# Fitting a helical minibinder to a secreted actinomycete protein

A tryptophan, with its broad aromatic ring, was the most distinctive residue of the site. It lay on a helical surface of the target, a secreted protein from Actinomycetes (possibly just one domain of it), among charged, polar and greasy neighbours. All structures and binding outcomes described here were computed, not measured.

Target sequence: MSRTRLERVRAAVGIASLALQQIEDDLGADDVDQAELAAILRELIEDTDPPGGFLAALAQLLTVAAKRAEQIEPDRDGDASCPLYEAAALLTDNAGMRLIWAANSLDSQGVSA

Starting binder sequence: SEVEAYLASVRERMGNVKSVAEAREILRAFGERTERFARAGGDPDETAYMVRVYLAHEDNVLYLERREAAR

The 71-residue binder met the site with helices 1 and 3, gathering around the target's Asp93, Asn94, Met97, Arg98 and that tryptophan, Trp101. Each new design was made from the best one so far, the incumbent, and compared with it. Every mutation was in the binder.

## Around the target's Asp93

Glycine in place of Arg11, in helix 1, amounted to a predicted downgrade to binding. The arginine had formed a salt bridge with the target's Asp93 and rested against Met97. Glycine has no side chain to do either job and tends to loosen helices, which may explain why this design could not be placed reliably on the target.

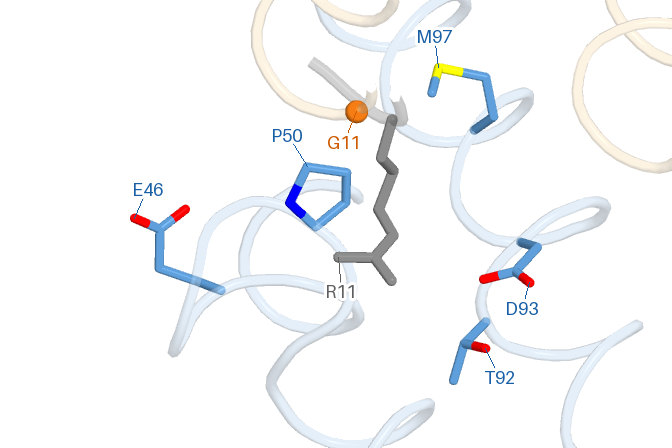
Glycine in place of Arg11, with the old side chain in gray, the new residue in orange, and target residues including Glu46, Asp93 and Met97 in blue. Throughout, dashed lines are the polar contacts of just the one model drawn; a bond that most other predictions lack is treated as absent in the text.

With arginine in place of Val53, in helix 3, the complex was predicted to form less readily. Valine had leaned on the target's Asp93, whereas the variant had no dependable binding geometry. A positive charge beside an aspartate looks attractive, but this spot probably had room only for something compact.

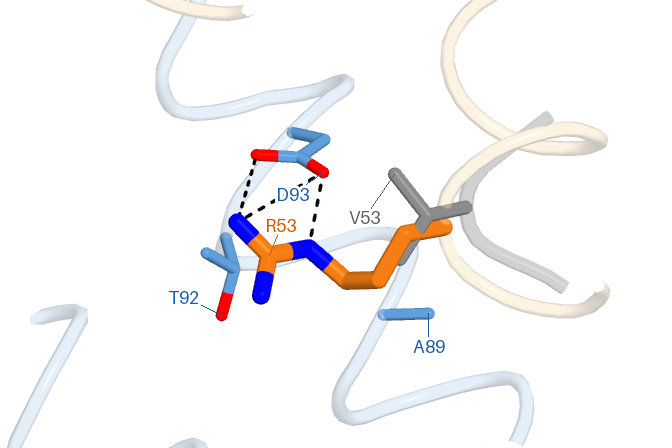
Arginine in place of Val53, beside the target's Ala89, Thr92 and Asp93.

Introduced into helix 1, glutamine in place of Arg11 compromised the computed affinity. The binder's position again became uncertain. Glutamine suits helices and can donate hydrogen bonds, so its failure alongside glycine suggested that the target's Asp93 and Met97 called for arginine's charge and reach.

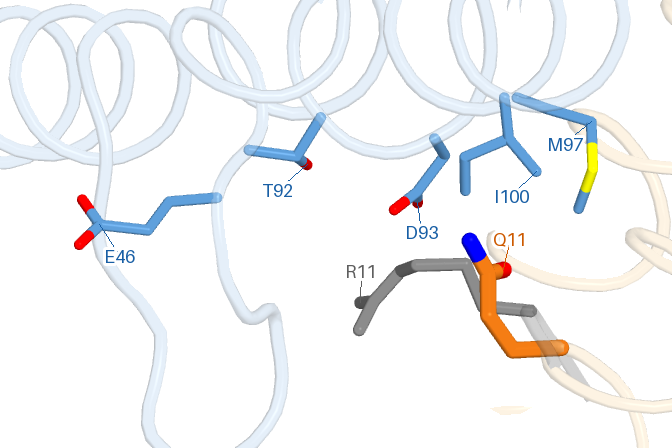
Glutamine in place of Arg11, near the target's Glu46, Asp93, Met97 and Ile100.

The variant with proline in place of Arg11 and lysine in place of Asn60 lost a great deal of predicted affinity. Asn60, in helix 3, had hydrogen-bonded to the target's Asp93 backbone and to Arg98 while nestling against Met97 and Trp101. No convincing complex emerged. Proline removed the salt-bridging arginine and could have distorted helix 1, while lysine could have repelled Arg98, so the blame could not be divided.

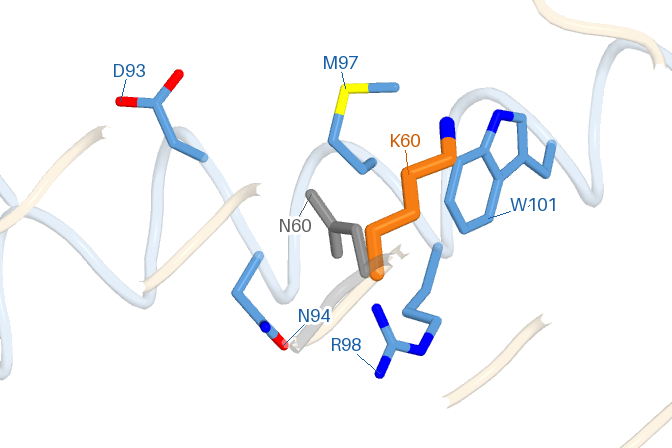
Lysine in place of Asn60, laid onto the earlier design's pose among the target's Asp93, Met97, Arg98 and Trp101.

## Helix 3 and the surface around the target's Asn94 and Trp101

Put simply, arginine in place of Tyr49 made the modelled binder stick more tightly. Neither residue at this helix 3 position kept up any contact with the target, so the contacts did not explain the gain. This design became the incumbent, and Arg49 was carried forward.

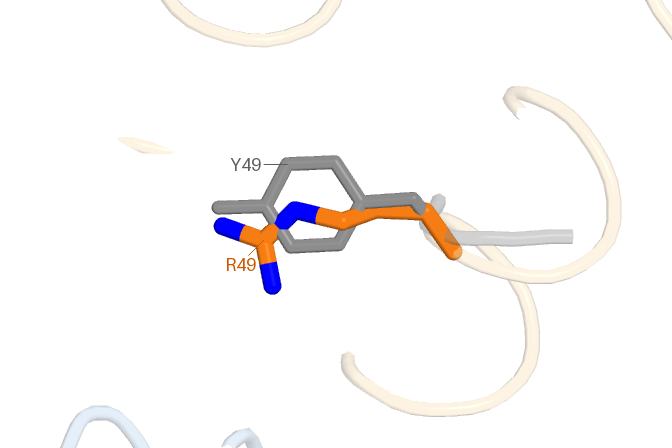
Arginine in place of Tyr49, with no target residue near enough to draw.

There was reason to expect that tyrosines in place of both His57 and Asn60 made binding much weaker. In the incumbent, His57 only grazed the target's Asp93 and Met97, while Asn60 hydrogen-bonded to the Asp93 backbone and now to Asn94, still touching Met97 and Trp101. The variant found no clear placement, perhaps because bulky rings a helical turn apart crowded the centre of the interface.

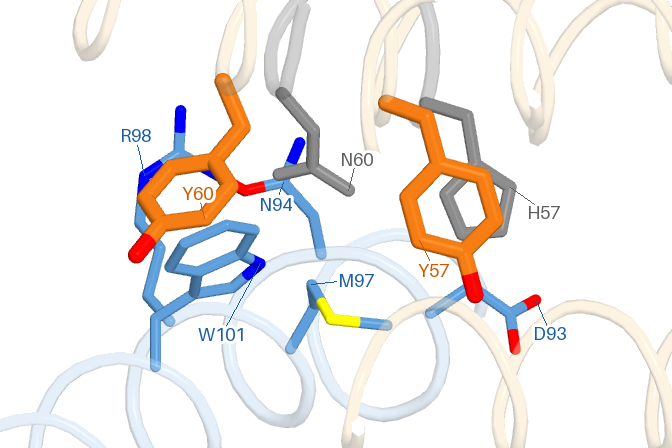
Tyrosines in place of His57 and Asn60, facing the target's Asp93, Asn94, Met97 and Trp101.

Threonine in place of Val53 with aspartate in place of Asn60 counted as a large downgrade to predicted binding. Thr53 scarcely reached the target's Asp93. Asp60 kept the contacts with Asn94, Met97 and Trp101 and added a salt bridge with Arg98, but lost the hydrogen bond to the Asp93 backbone. Asparagine's amide can donate to a backbone carbonyl, which a carboxylate cannot. That difference may have mattered, although the threonine could also have contributed.

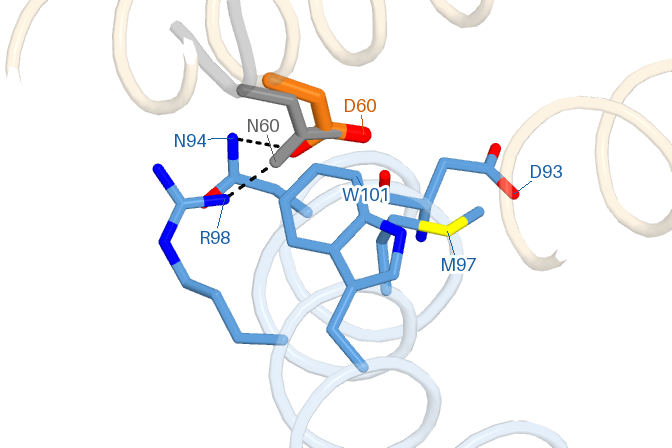
Aspartate in place of Asn60, among the target's Asp93, Asn94, Met97, Arg98 and Trp101.

With phenylalanine in place of Asn60 and tryptophan in place of Leu64, the modelled complex formed far less readily. Phe60 lay against the target's Met97, Arg98 and Trp101 without asparagine's hydrogen bonds, and Trp64 met Trp101 as leucine had. The binder's His57 gained hydrogen bonds to Asp93, but its Met14 lost a backbone hydrogen bond to Trp101. Added aromatic surface apparently made a poor substitute for the original fit.

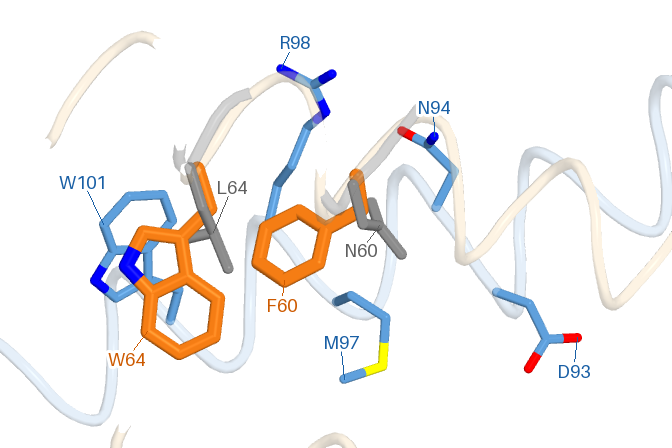
Phenylalanine in place of Asn60 and tryptophan in place of Leu64, by the target's Met97, Arg98 and Trp101.

Introduced together, serine in place of Val17 and phenylalanine in place of Leu64 badly compromised the expected affinity. Position 17, in a loop, had no lasting target contact before or after, and Phe64 still touched the target's Trp101. However, the binder's Arg11 and Asn60 both came away from Met97, and Asn60 lost its hydrogen bond to Asn94. Either the larger ring or an altered loop might have shifted the binder.

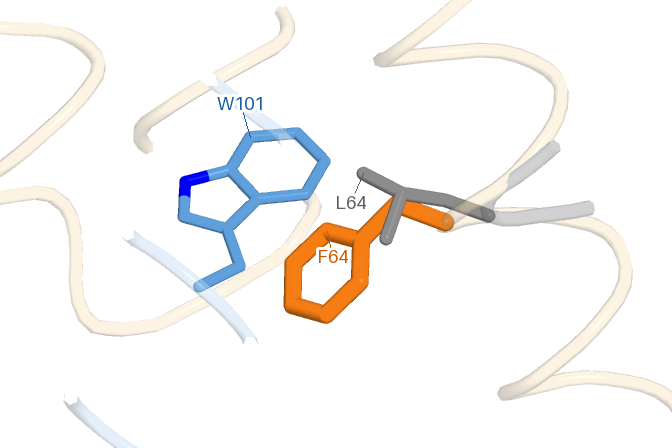
Phenylalanine in place of Leu64, next to the target's Trp101.

The design with lysine in place of Ala56 and glutamine in place of Asp59, both in helix 3, lost much of its computed affinity. Lys56 kept alanine's contacts with the target's Asp93 and Asn94, reached Ala89 and Leu90, and formed a salt bridge with Glu86. Gln59 still hydrogen-bonded to Asn94 but gave up the salt bridge with Arg98, and the binder's Arg11 lost hold of Asp93 and Met97. The new contacts seemed to be worth less than those they displaced.

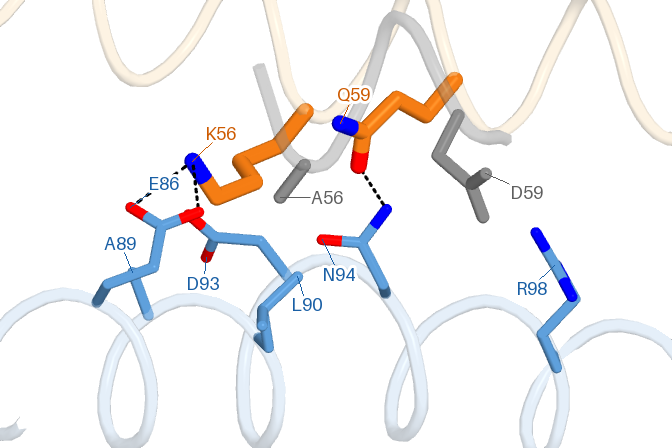
Lysine in place of Ala56 and glutamine in place of Asp59, with the target's Glu86, Leu90, Asn94 and Arg98.

In plain terms, valine in place of Asn60 made the binder stick less tightly in the prediction. Valine touched the target's Asn94 and Met97 but missed Trp101, and its side chain could form no hydrogen bonds. Because this mutation came alone, it gave more direct evidence that the site favored asparagine's polar amide over a greasy group of similar size.

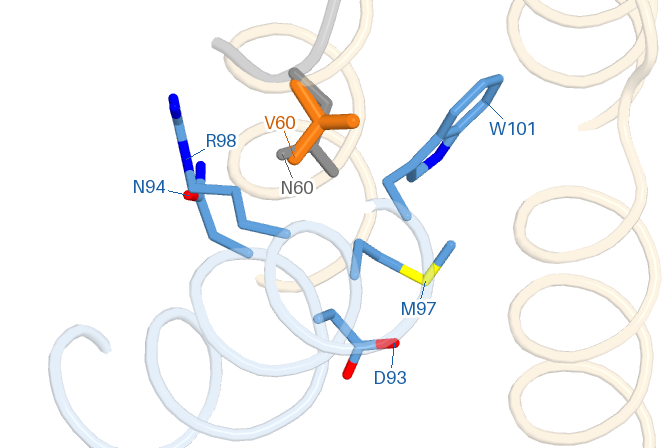
Valine in place of Asn60, near the target's Asp93, Asn94, Met97 and Trp101.

## Along the target from Tyr85 to Asn104

Arginine in place of Leu55 with lysine in place of Arg67 gave reason to expect stronger binding. Neither original residue, both in helix 3, had consistently reached the target. Arg55 now brushed the target's Glu86, and Lys67 its terminal Ser112 and Ala113. Attraction between Arg55 and Glu86 was a plausible contributor, but such faint contacts could not settle which mutation helped. Both joined Arg49 in the new incumbent.

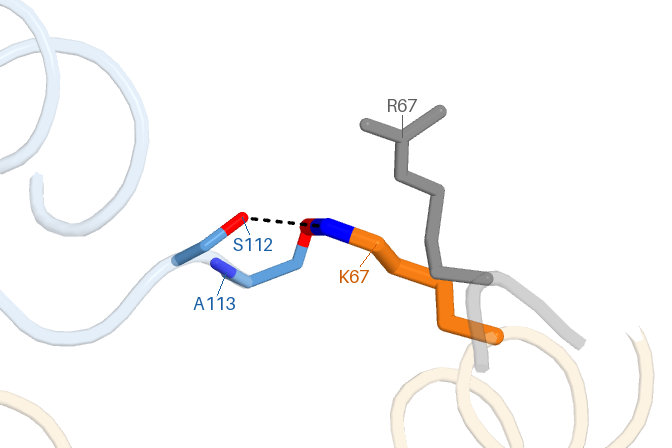
Lysine in place of Arg67, near the target's Ser112 and Ala113.

Isoleucine in place of Arg52 with methionine in place of Asn60 was a steep downgrade to modelled binding. Arg52, in helix 3, had lain across the target's Tyr85 and Glu86, and in this incumbent Asn60 hydrogen-bonded to Asn94, Arg98 and the Asp93 backbone. The variant's placement was too uncertain to read contacts from, although losing the amide was again a likely cost.

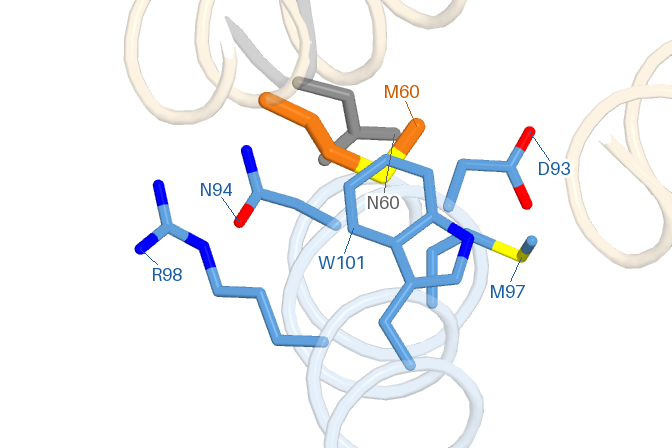
Methionine in place of Asn60, among the target's Asp93, Asn94, Met97 and Arg98.

With leucine in place of Ala56, the complex was expected to form far less readily. Alanine had sat against the target's Asp93, with a backbone hydrogen bond to Asn94. Leucine lost those contacts and touched Ala89 and Leu90 instead, while the binder's Asn60 also lost its bond to Asn94. Alanine's small size probably let the helices approach closely enough for their polar groups to meet.

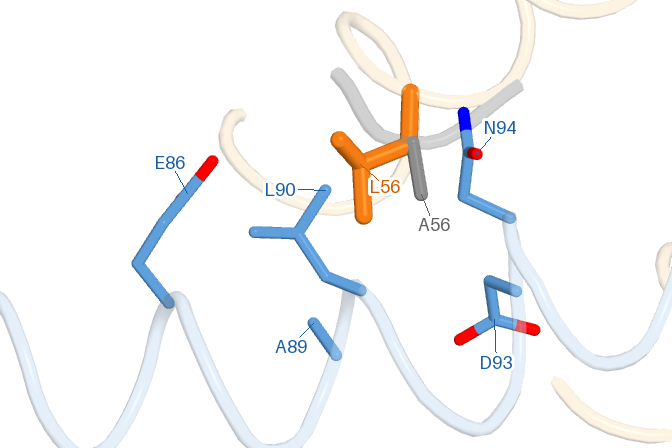
Leucine in place of Ala56, beside the target's Ala89, Leu90, Asp93 and Asn94.

Introduced as a pair, phenylalanine in place of Gly15 and glutamate in place of Asp59 severely compromised the predicted affinity. Gly15, in helix 1, had made a backbone hydrogen bond to the target's Asn104, and Asp59 had engaged Asn94 and Arg98. No trustworthy arrangement was found. The ring may have lacked room, or glutamate may have carried the same charge too far out.

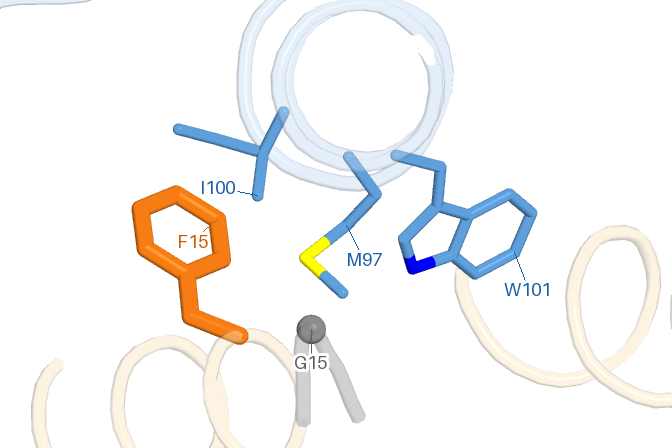
Phenylalanine in place of Gly15, near the target's Met97, Ile100 and Trp101.

The variant with proline in place of Leu64 suffered a large loss of computed affinity. Leucine had rested on the target's Trp101, and the new design had no well-defined position on the site. Proline lacks the backbone hydrogen that a helix relies on, so it probably disturbed helix 3 as well as removing that contact.

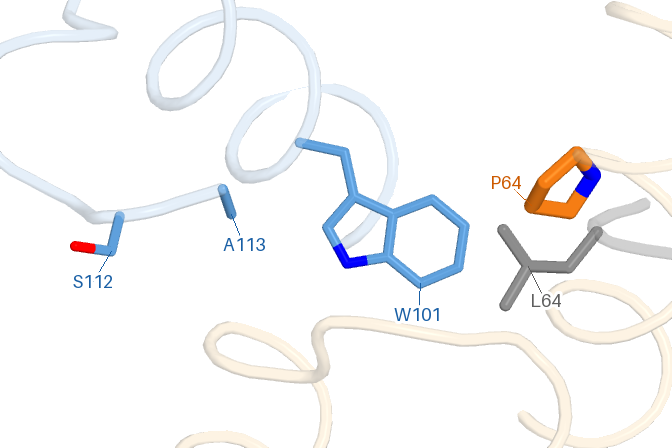
Proline in place of Leu64, with the target's Trp101, Ser112 and Ala113.

Simply put, tyrosine in place of Asn60, this time alone, made the modelled binder stick far less tightly. Once more the binder could not be placed with confidence. The tyrosine thus did harm even with His57 intact, presumably because its ring could neither fit asparagine's space by the target's Met97 and Trp101 nor reproduce its hydrogen bonds.

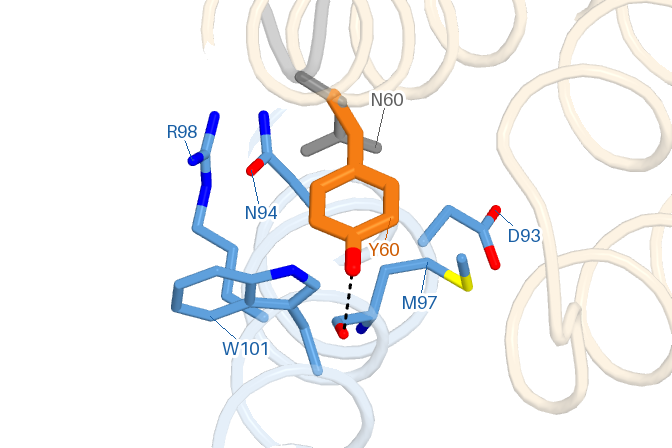
Tyrosine in place of Asn60, facing the target's Asp93, Asn94, Met97 and Trp101.

There were grounds to expect much weaker binding from phenylalanine in place of Met14 with glutamate in place of Tyr63. Phe14, in helix 1, preserved methionine's contact with the target's Met97 and the backbone hydrogen bond to Trp101. Tyr63, in helix 3, had covered Arg98 and Trp101, but glutamate touched only Arg98. Losing the aromatic contact was a reasonable suspect, though the binder's Asn60 also left Met97, and Phe14 could not be cleared.

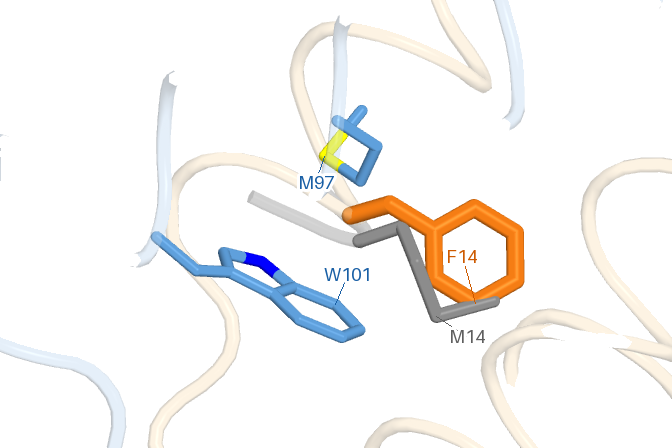
Phenylalanine in place of Met14, beside the target's Met97 and Trp101.

Tyrosine in place of Arg52 with lysine in place of Glu58 amounted to a predicted upgrade to binding. Tyr52 lay against the target's Tyr85 and Glu86, as arginine had, and position 58, also in helix 3, remained without a regular partner. The binder's Arg55, however, now formed a salt bridge with Glu86. An aromatic ring may have suited Tyr85, or removing Glu58 may have freed Arg55 from a competing charge on its own helix. Neither was tested alone, and both mutations were kept.

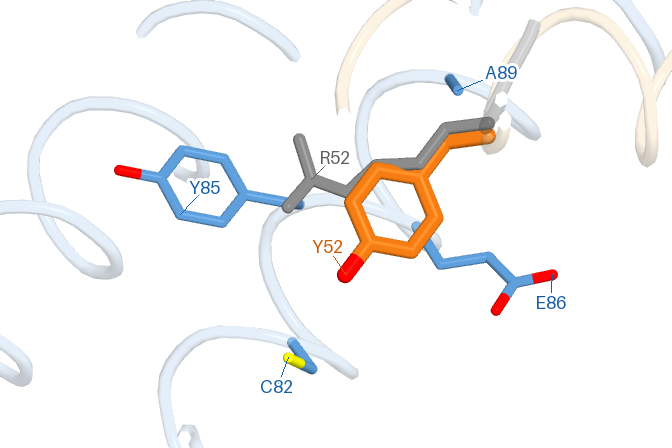
Tyrosine in place of Arg52, with the target's Cys82, Tyr85, Glu86 and Ala89.

## The whole interface

That design was the best overall, with predicted binding far better than the starting binder's. It carried Arg49, Tyr52, Arg55, Lys58 and Lys67, all in helix 3 and outside the centre of the interface.

Final binder sequence: SEVEAYLASVRERMGNVKSVAEAREILRAFGERTERFARAGGDPDETARMVYVYRAHKDNVLYLERKEAAR

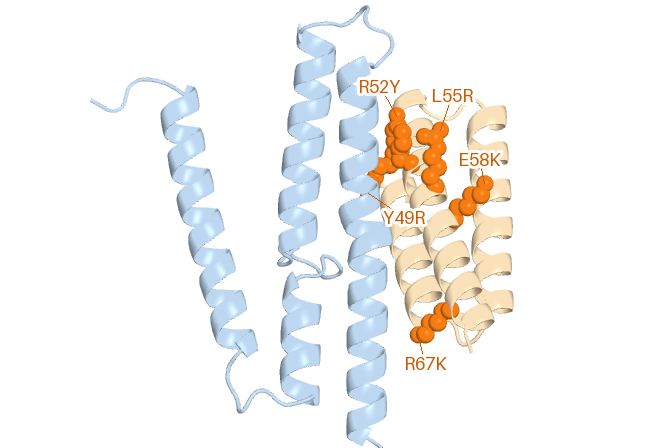
The whole final complex, with the target in pale blue, the binder in pale orange, and side chains that differ from the start as orange spheres.

The predictions favored a closely fitting centre, built on a small amide at binder position 60 that bonded to the target's Asp93 backbone and Asn94. Around it they favored compact residues at 53 and 56, and arginine at 11, which in the final complex paired with the target's Glu46 and Asp93. Leucine at 64 suited Trp101. The binder's Met14, Gly15, Asp59 and Tyr63 also appeared worth keeping, although each was changed only alongside another mutation.

At the edge, the predictions favored a combination that put an aromatic ring at 52 beside the target's Tyr85 and a positive charge at 55 beside Glu86, along with an unexplained preference for arginine at 49. They went against designs with proline in the contacting helices, extra bulk at 53, 56 or 64, or any of the replacements tried for Arg11 and Asn60.